# Variants of an antibody Fv against an acyl carrier protein

The target was an acyl carrier protein from Actinomycetes.

Target sequence: MLDKEELREIVAGVLDVDTADVTDDAKFVDDLEVDSLMALEVVVVLEKKYGIKLPESELKRIVDLQSAYDLLAGKMQAA

Starting Fv, numbered sequentially along each chain: VH: QITLKESGPTLVKPTQTLTLTCTFSGFSSSRPGTHLSWIRQPPGKALEWLASIDHKDEKYYNPSLKSRLTVTKDTSKNQVVLTMTNMDPVDTATYYCARGPSTPRGYWGQGTLVTVSS VL: DIQMTQSPSSLSTSVGDRVTITCRASQDILWLLAWYQQKPGKAPKLLIYDADNLKSGVASRFSGSGSGTDFTFTISSLQPEDVATYFCQQYRNYPFTFGQGTKLEIK

Here is the predicted structure of the unmutated complex.
Amino acid sequence: MLDKEELREIVAGVLDVDTADVTDDAKFVDDLEVDSLMALEVVVVLEKKYGIKLPESELKRIVDLQSAYDLLAGKMQAA
Amino acid sequence: QITLKESGPTLVKPTQTLTLTCTFSGFSSSRPGTHLSWIRQPPGKALEWLASIDHKDEKYYNPSLKSRLTVTKDTSKNQVVLTMTNMDPVDTATYYCARGPSTPRGYWGQGTLVTVSS
Amino acid sequence: DIQMTQSPSSLSTSVGDRVTITCRASQDILWLLAWYQQKPGKAPKLLIYDADNLKSGVASRFSGSGSGTDFTFTISSLQPEDVATYFCQQYRNYPFTFGQGTKLEIK
Repeated sequence: MLDKEELREIVAGVLDVDTADVTDDAKFVDDLEVDSLMALEVVVVLEKKYGIKLPESELKRIVDLQSAYDLLAGKMQAA
Repeated sequence: QITLKESGPTLVKPTQTLTLTCTFSGFSSSRPGTHLSWIRQPPGKALEWLASIDHKDEKYYNPSLKSRLTVTKDTSKNQVVLTMTNMDPVDTATYYCARGPSTPRGYWGQGTLVTVSS
Repeated sequence: DIQMTQSPSSLSTSVGDRVTITCRASQDILWLLAWYQQKPGKAPKLLIYDADNLKSGVASRFSGSGSGTDFTFTISSLQPEDVATYFCQQYRNYPFTFGQGTKLEIK
């Protein structure tokens, strides 16, 4: 159901970096050098796209593509 | 290497309009995620964010000063310009140009002191 | 507007001492808080971003912690070059706002 490569394209689009630069483990802020407010925008877009709400305690866990994928996959499975 | 430098008058009279120019290098202001901000600091007081302009020319202003502020950008000249109308002695401050909304990349110019006095 | 309340306003202590400065936000700012060092006549220098991330090139004696509304900045062992004013800043919501600062001196 959740397509990691579709997610990679969405994240790369929000951050306006090459899709190839968004590796599974590249940190948005520290490795891709995007600012923290823009990295938070990834969460907002994903919440809208997938119809979910993330509690504050989980927002900081989304720091790279893999963490975003794992968190979304978990939320969609529980629904 | 990222640099930013503020330029403009160091002395203005009350009611005059202040125009400050930030000239920067080492990055493109059109690159997504790039914000340019103006921040001021009155002598001995806290920093105050004034305005920001992003890569799409969206402008953000401090609501308490919004009617007095205009920020513009000239990407071809690597410049961001702040205009502040109706200057008053309480506006005496060091004015800084910075890349980003202050964080996390914290690139600041050295600042320019603007004194507002008769 | 989100008010940032910083304490203490000034602090005088000895080389080698542990220094703790706190910052409280008037509403939830997640982890979107930075700590700056400012020496007289100089622009602020970013030390810590996102509450607890040390900026590259900054000495490891500096640290930050907290989330939500209560944040702490720590110097584990004060050095003579750490004499400065320290500020917190929130960047959760416009207008971005700063604490009033803590002036740190060595007695």

All structures and outcomes described here were predicted by computation, and none was measured in an experiment.

## Trial 1: heavy P104W and R105K, light W31D and Y91M

In CDR-H3, heavy P104 grazed target V29 and heavy R105 lay against target E33. Light W31 rested on target L59 and K60, while light Y91 brushed target S36 and L37. The variant scored far below the starting design, which remained the template. No reliable pose emerged, so the cause was uncertain, although aspartate would be a poor substitute for tryptophan beside a leucine.

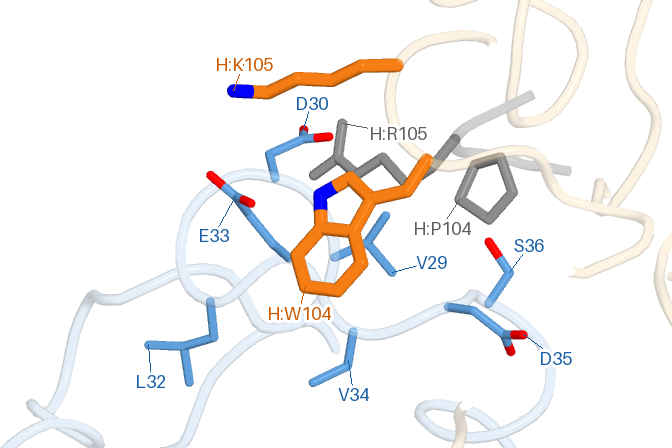
Heavy P104W and R105K, laid onto the starting pose near target V29 and E33, with old side chains gray, new ones orange and target residues blue. Each close-up shows one of several predicted models, with close polar atoms joined by dashes; the text counts only contacts that most of the models share.

## Trial 2: heavy H35R and R105K, light D52E and Y91N

Heavy H35, in CDR-H1, scarcely reached target D35, and heavy R105 leaned on target E33. Light D52 formed a salt bridge with target K60, and light Y91 skimmed target S36 and L37. Together the changes were predicted to stabilize the complex, and all four entered the template.

Heavy R35 and K105 formed salt bridges with target D35 and E33, respectively. Light E52 kept the bridge to target K60, and light N91 remained peripheral. Elsewhere, heavy H55 met target M38, and heavy S102 gained a backbone-to-backbone hydrogen bond with target S36. Pairing positive charges with the acidic target loop probably helped, though no change was isolated.

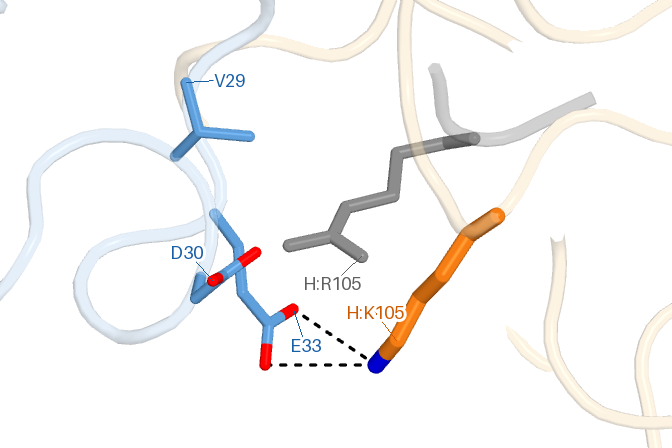
Heavy R105K with target V29, D30 and E33.

## Trial 3: heavy K56S, light W31F

Heavy K56, in CDR-H2, contacted target D16, and light W31, in CDR-L1, covered target E56, L59 and K60. This variant was expected to be a much weaker binder than the template. It could not be placed with confidence, and shrinking either side chain might have been responsible.

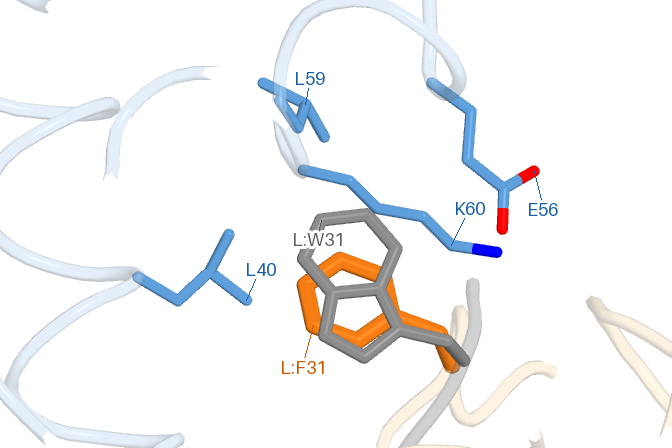
Light W31F with target L40, E56, L59 and K60.

## Trial 4: heavy G100L, light E52D

Heavy G100, in CDR-H3, had no consistent target contact, whereas light E52, in CDR-L2, paired with target K60. The variant scored about level with the template, which was retained.

Heavy L100 likewise found no partner, and light D52 preserved the salt bridge. Light D50 gained a backbone hydrogen bond to target K60, while heavy S102 lost its backbone bond to target S36. Either acid therefore seemed adequate at light position 52.

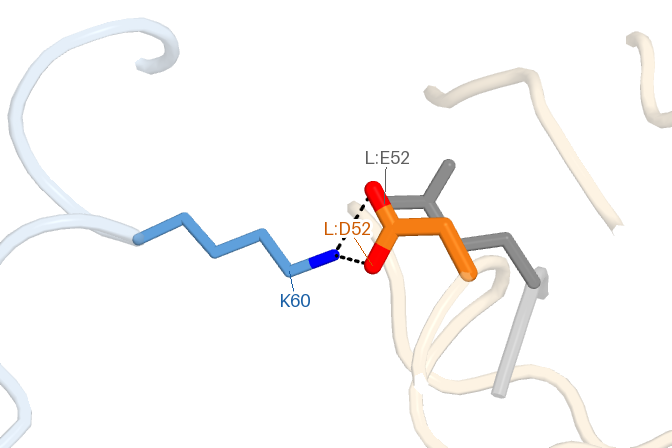
Light E52D beside target K60.

## Trial 5: light W31L

Leucine replaced light W31, whose ring lay across the helical target residues E56, L59 and K60. The change was predicted to destabilize the complex greatly and was not kept. No dependable pose was obtained, but the result suggested that hydrophobicity alone could not replace a broad, flat ring.

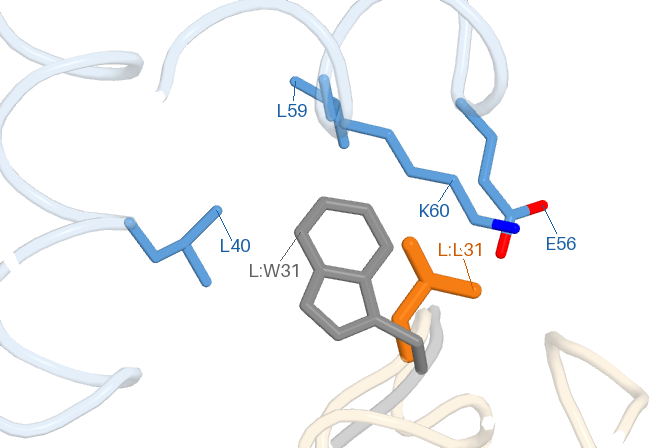
Light W31L near target L40, E56, L59 and K60.

## Trial 6: light W31F

The same tryptophan, lying over target E56, L59 and K60, became phenylalanine with no accompanying change. The variant scored below the template, and its binding mode was unresolved. A smaller aromatic ring was apparently insufficient too. The larger loss in trial 3 hinted that heavy K56S had carried a cost of its own.

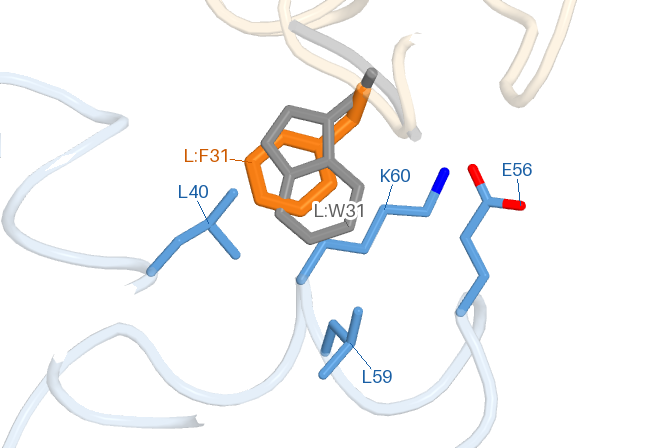
Light W31F shown against target L40, E56, L59 and K60.

## Trial 7: heavy P32E, H55M and K56R, light L30W

Heavy P32 touched target D16 and V17, heavy H55 hydrogen-bonded to target D16 and met M38, and heavy K56 also adjoined target D16. Light L30 sat against target L40 and E56. A weaker binder was expected from this combination, and the template stood.

Heavy E32 kept only target V17, and heavy M55 touched target D16 and M38 without the hydrogen bond. Heavy R56 reached the target's V14 backbone, M38 and E41, while light W30 added target L59. These gains may have been outweighed by losing the hydrogen bond and placing an acid near target D16.

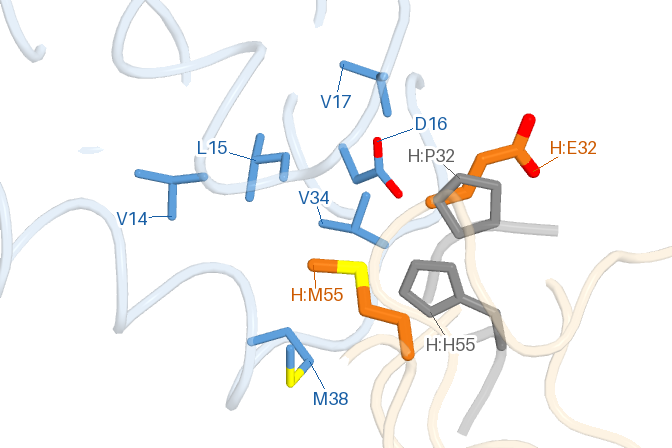
Heavy P32E and H55M with target D16, V17 and M38.

## Trial 8: heavy R31Y, G33D and K56R, light N91E

Heavy R31 formed a salt bridge with target E33, and heavy G33 lay at the edge of target E33, V34, D35 and M38. Heavy K56 contacted target D16, and light N91 grazed target L37. The variant scored far below the template and yielded no trustworthy pose. Removing a positive charge and adding two acids near an acidic loop plausibly caused repulsion.

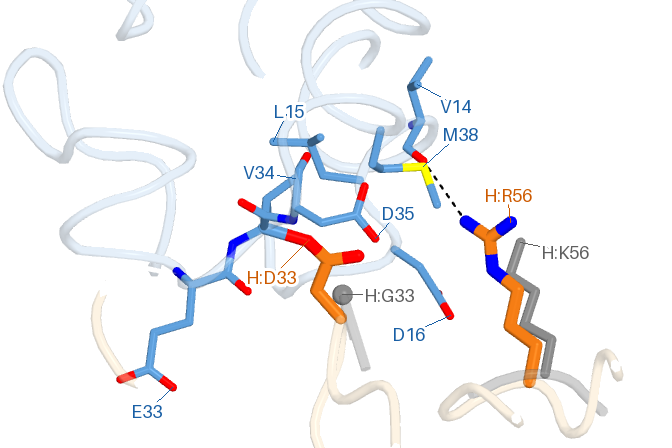
Heavy G33D and K56R near target D16, E33, D35 and M38.

## Trial 9: heavy P32N and H55F, light L30F and F96H

Heavy P32 lay on target D16 and V17, and heavy H55 engaged target D16 and M38. Light L30 contacted target L40 and E56, and light F96, in CDR-L3, rested on target L37. The set was predicted to destabilize the complex severely and was dropped.

The new contacts could not be assigned. Phenylalanine could not have reproduced the hydrogen bond of heavy H55, and the more polar light H96 may have suited target L37 poorly.

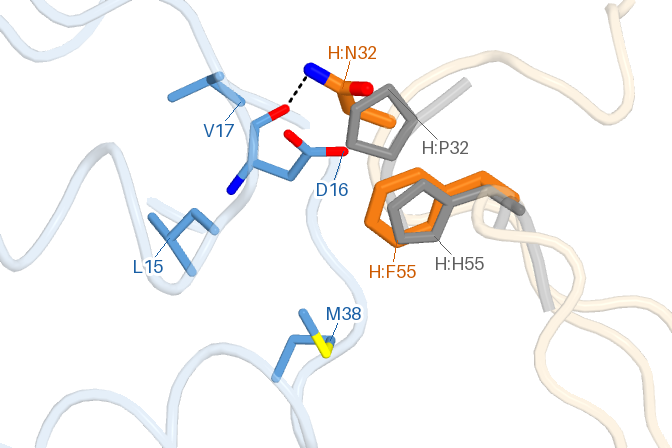
Heavy P32N and H55F with target L15, D16, V17 and M38.

## Trial 10: heavy R31K and S102Y, light L30V and Y49P

Heavy R31 paired with target E33, and heavy S102 bonded to the backbone of target S36. Light L30 met target L40 and E56, while light Y49, in the framework, just reached target D30. The result was expected to be a far weaker binder than the template. Its pose was too uncertain to interpret, but tyrosine might have crowded the backbone contact, or proline might have distorted the framework.

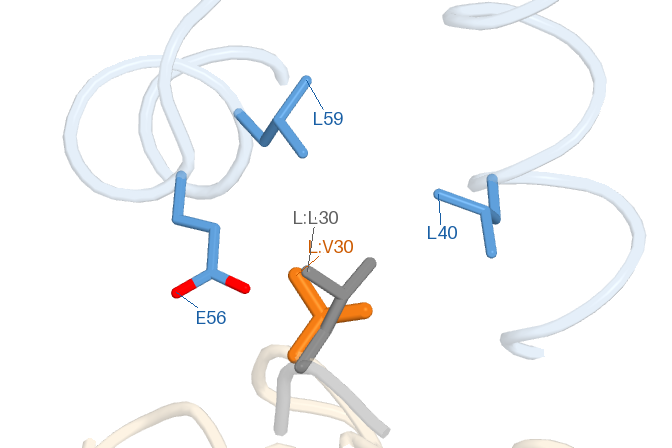
Light L30V with target L40, E56 and L59.

## Trial 11: heavy K105R, light N91Y

Both changes restored starting residues. Heavy K105 had formed a salt bridge with target E33, and light N91 had made glancing contact with target L37. The variant scored above the template and replaced it.

Heavy R105 kept the bridge, and light Y91 stayed marginal. Heavy S102, however, gained a hydrogen bond to target D35 and contact with target D35 and L37. The changed residues' own contacts did not explain the gain, which may have come from a better-seated CDR-H3.

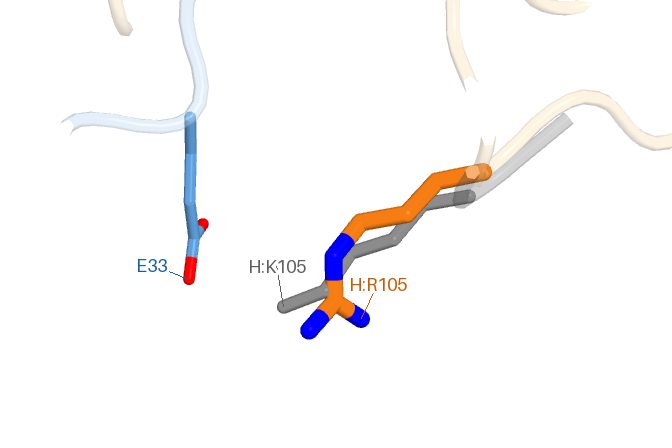
Heavy K105R beside target E33.

## Trial 12: heavy R35K

Lysine replaced heavy R35, the salt-bridge partner of target D35. This was predicted to destabilize the complex, so arginine stayed.

Heavy K35 still formed the bridge, and light W31 and R92 reached target L40. However, heavy H55 lost target M38, and heavy S102 lost its packing against target D35 and a backbone hydrogen bond to target S36. Charge alone seemed insufficient, and arginine's longer reach and planar end may have supported the neighbouring contacts.

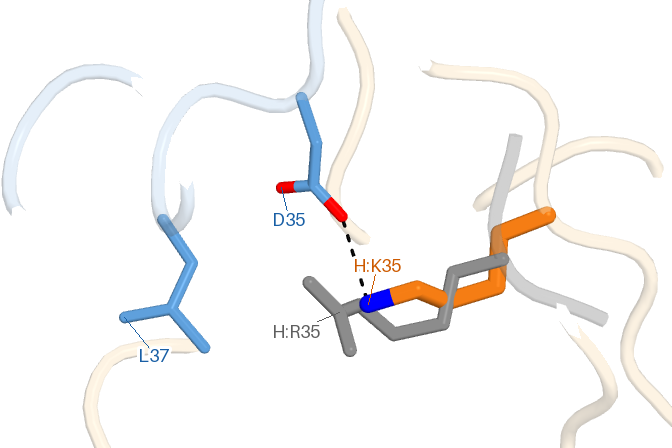
Heavy R35K with target D35 and L37.

## Trial 13: heavy P32S and H55W

Heavy P32 contacted target D16 and V17, while heavy H55 hydrogen-bonded to target D16 and lay against M38. The pair scored below the template and was not retained.

Heavy S32 touched target D16 and bonded to the backbone of target L15, but heavy W55 kept only target M38. Heavy S102 also lost target L37. As in trial 7, losing the histidine's hydrogen bond was a plausible cost, although it could not be separated from losing the rigid proline.

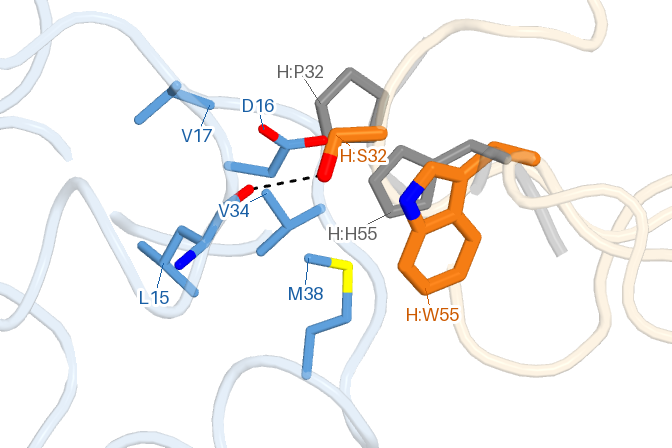
Heavy P32S and H55W near target L15, D16, V17 and M38.

## Trial 14: heavy R35S and T103Q

Heavy R35 formed a salt bridge with target D35, which heavy T103 only brushed. The variant was expected to be a weaker binder, leaving the template unchanged.

Heavy S35 made no lasting contact, while heavy Q103 bonded to the backbone of target E33 and touched D35. Heavy K56 gained a salt bridge with target D16, but heavy H55 again lost target M38, and heavy S102 lost a backbone bond to target S36. The resemblance to trial 12 suggested that removing arginine was the main cost.

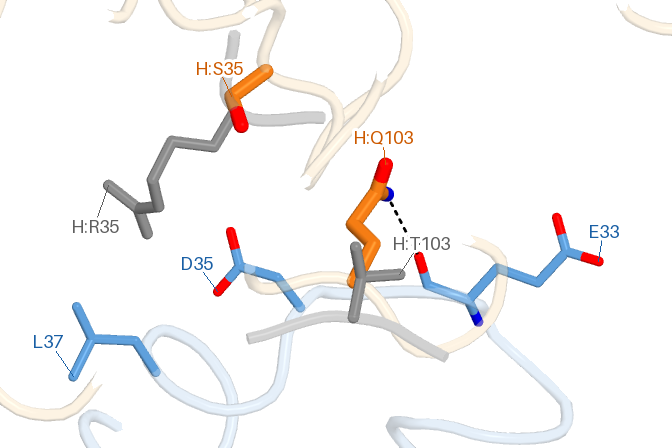
Heavy T103Q and R35S with target E33, D35 and L37.

## Trial 15: heavy S102G

Heavy S102, in CDR-H3, hydrogen-bonded to target D35, lay against target D35 and L37, and held target S36 through its backbone. Glycine was predicted to stabilize the complex and was carried forward.

Heavy G102 kept the backbone bonding to target S36 but none of the other contacts, and heavy R31 lost its salt bridge with target E33. The contacts thus did not account for the improvement. Glycine may have allowed a close backbone approach with less strain.

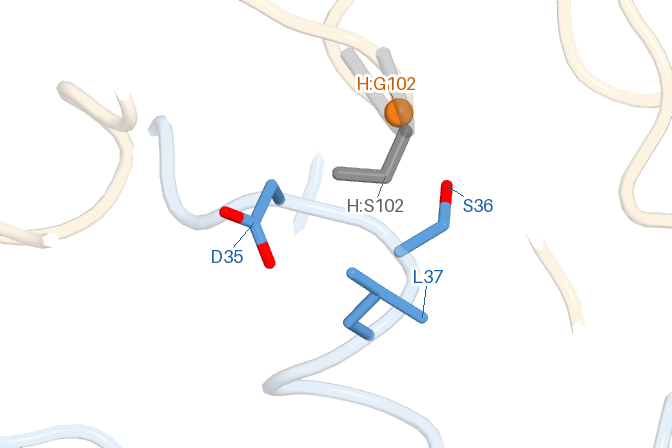
Heavy S102G with target D35, S36 and L37.

## The design with heavy H35R and S102G and light D52E

The best design came from trial 15 and scored far above the start, with a confidently predicted interface.

Final sequence: VH: QITLKESGPTLVKPTQTLTLTCTFSGFSSSRPGTRLSWIRQPPGKALEWLASIDHKDEKYYNPSLKSRLTVTKDTSKNQVVLTMTNMDPVDTATYYCARGPGTPRGYWGQGTLVTVSS VL: DIQMTQSPSSLSTSVGDRVTITCRASQDILWLLAWYQQKPGKAPKLLIYDAENLKSGVASRFSGSGSGTDFTFTISSLQPEDVATYFCQQYRNYPFTFGQGTKLEIK

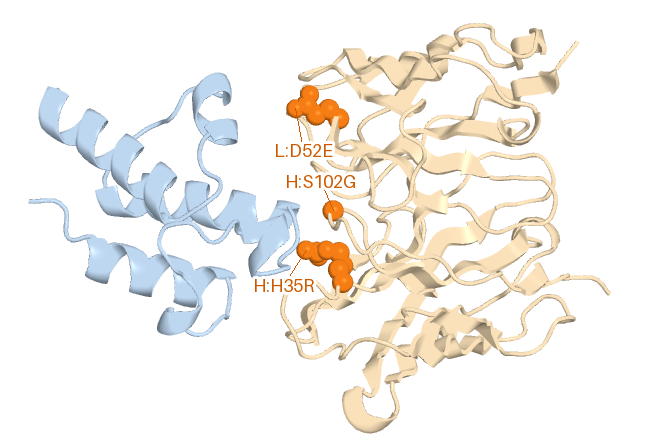
The final complex, with the target pale blue, the binder pale orange and the changed residues (heavy R35, heavy G102 and light E52) as orange spheres.

The predictions favored arginines facing the acidic target loop, with heavy R35 at target D35 and heavy R105 at target E33. Only at heavy position 35 was arginine's advantage over lysine isolated. Glycine was preferred at heavy position 102, where the backbone bonded to target S36. The light chain did best with tryptophan at position 31, over target L59 and K60, and appeared to accept either acid at position 52.

Less directly, the predictions supported keeping heavy P32, H55 and K56 around target D16, and the hydrophobic light L30 and F96 against target L40 and L37, respectively. Light Y49 and D50 supplied hydrogen bonds to target D30 and S36. The predictions disfavored smaller residues at light position 31 or heavy position 35, along with combinations that added acids near the acidic target loops or removed the hydrogen bond of heavy H55. Additional contacts alone were no reliable sign of stronger predicted binding.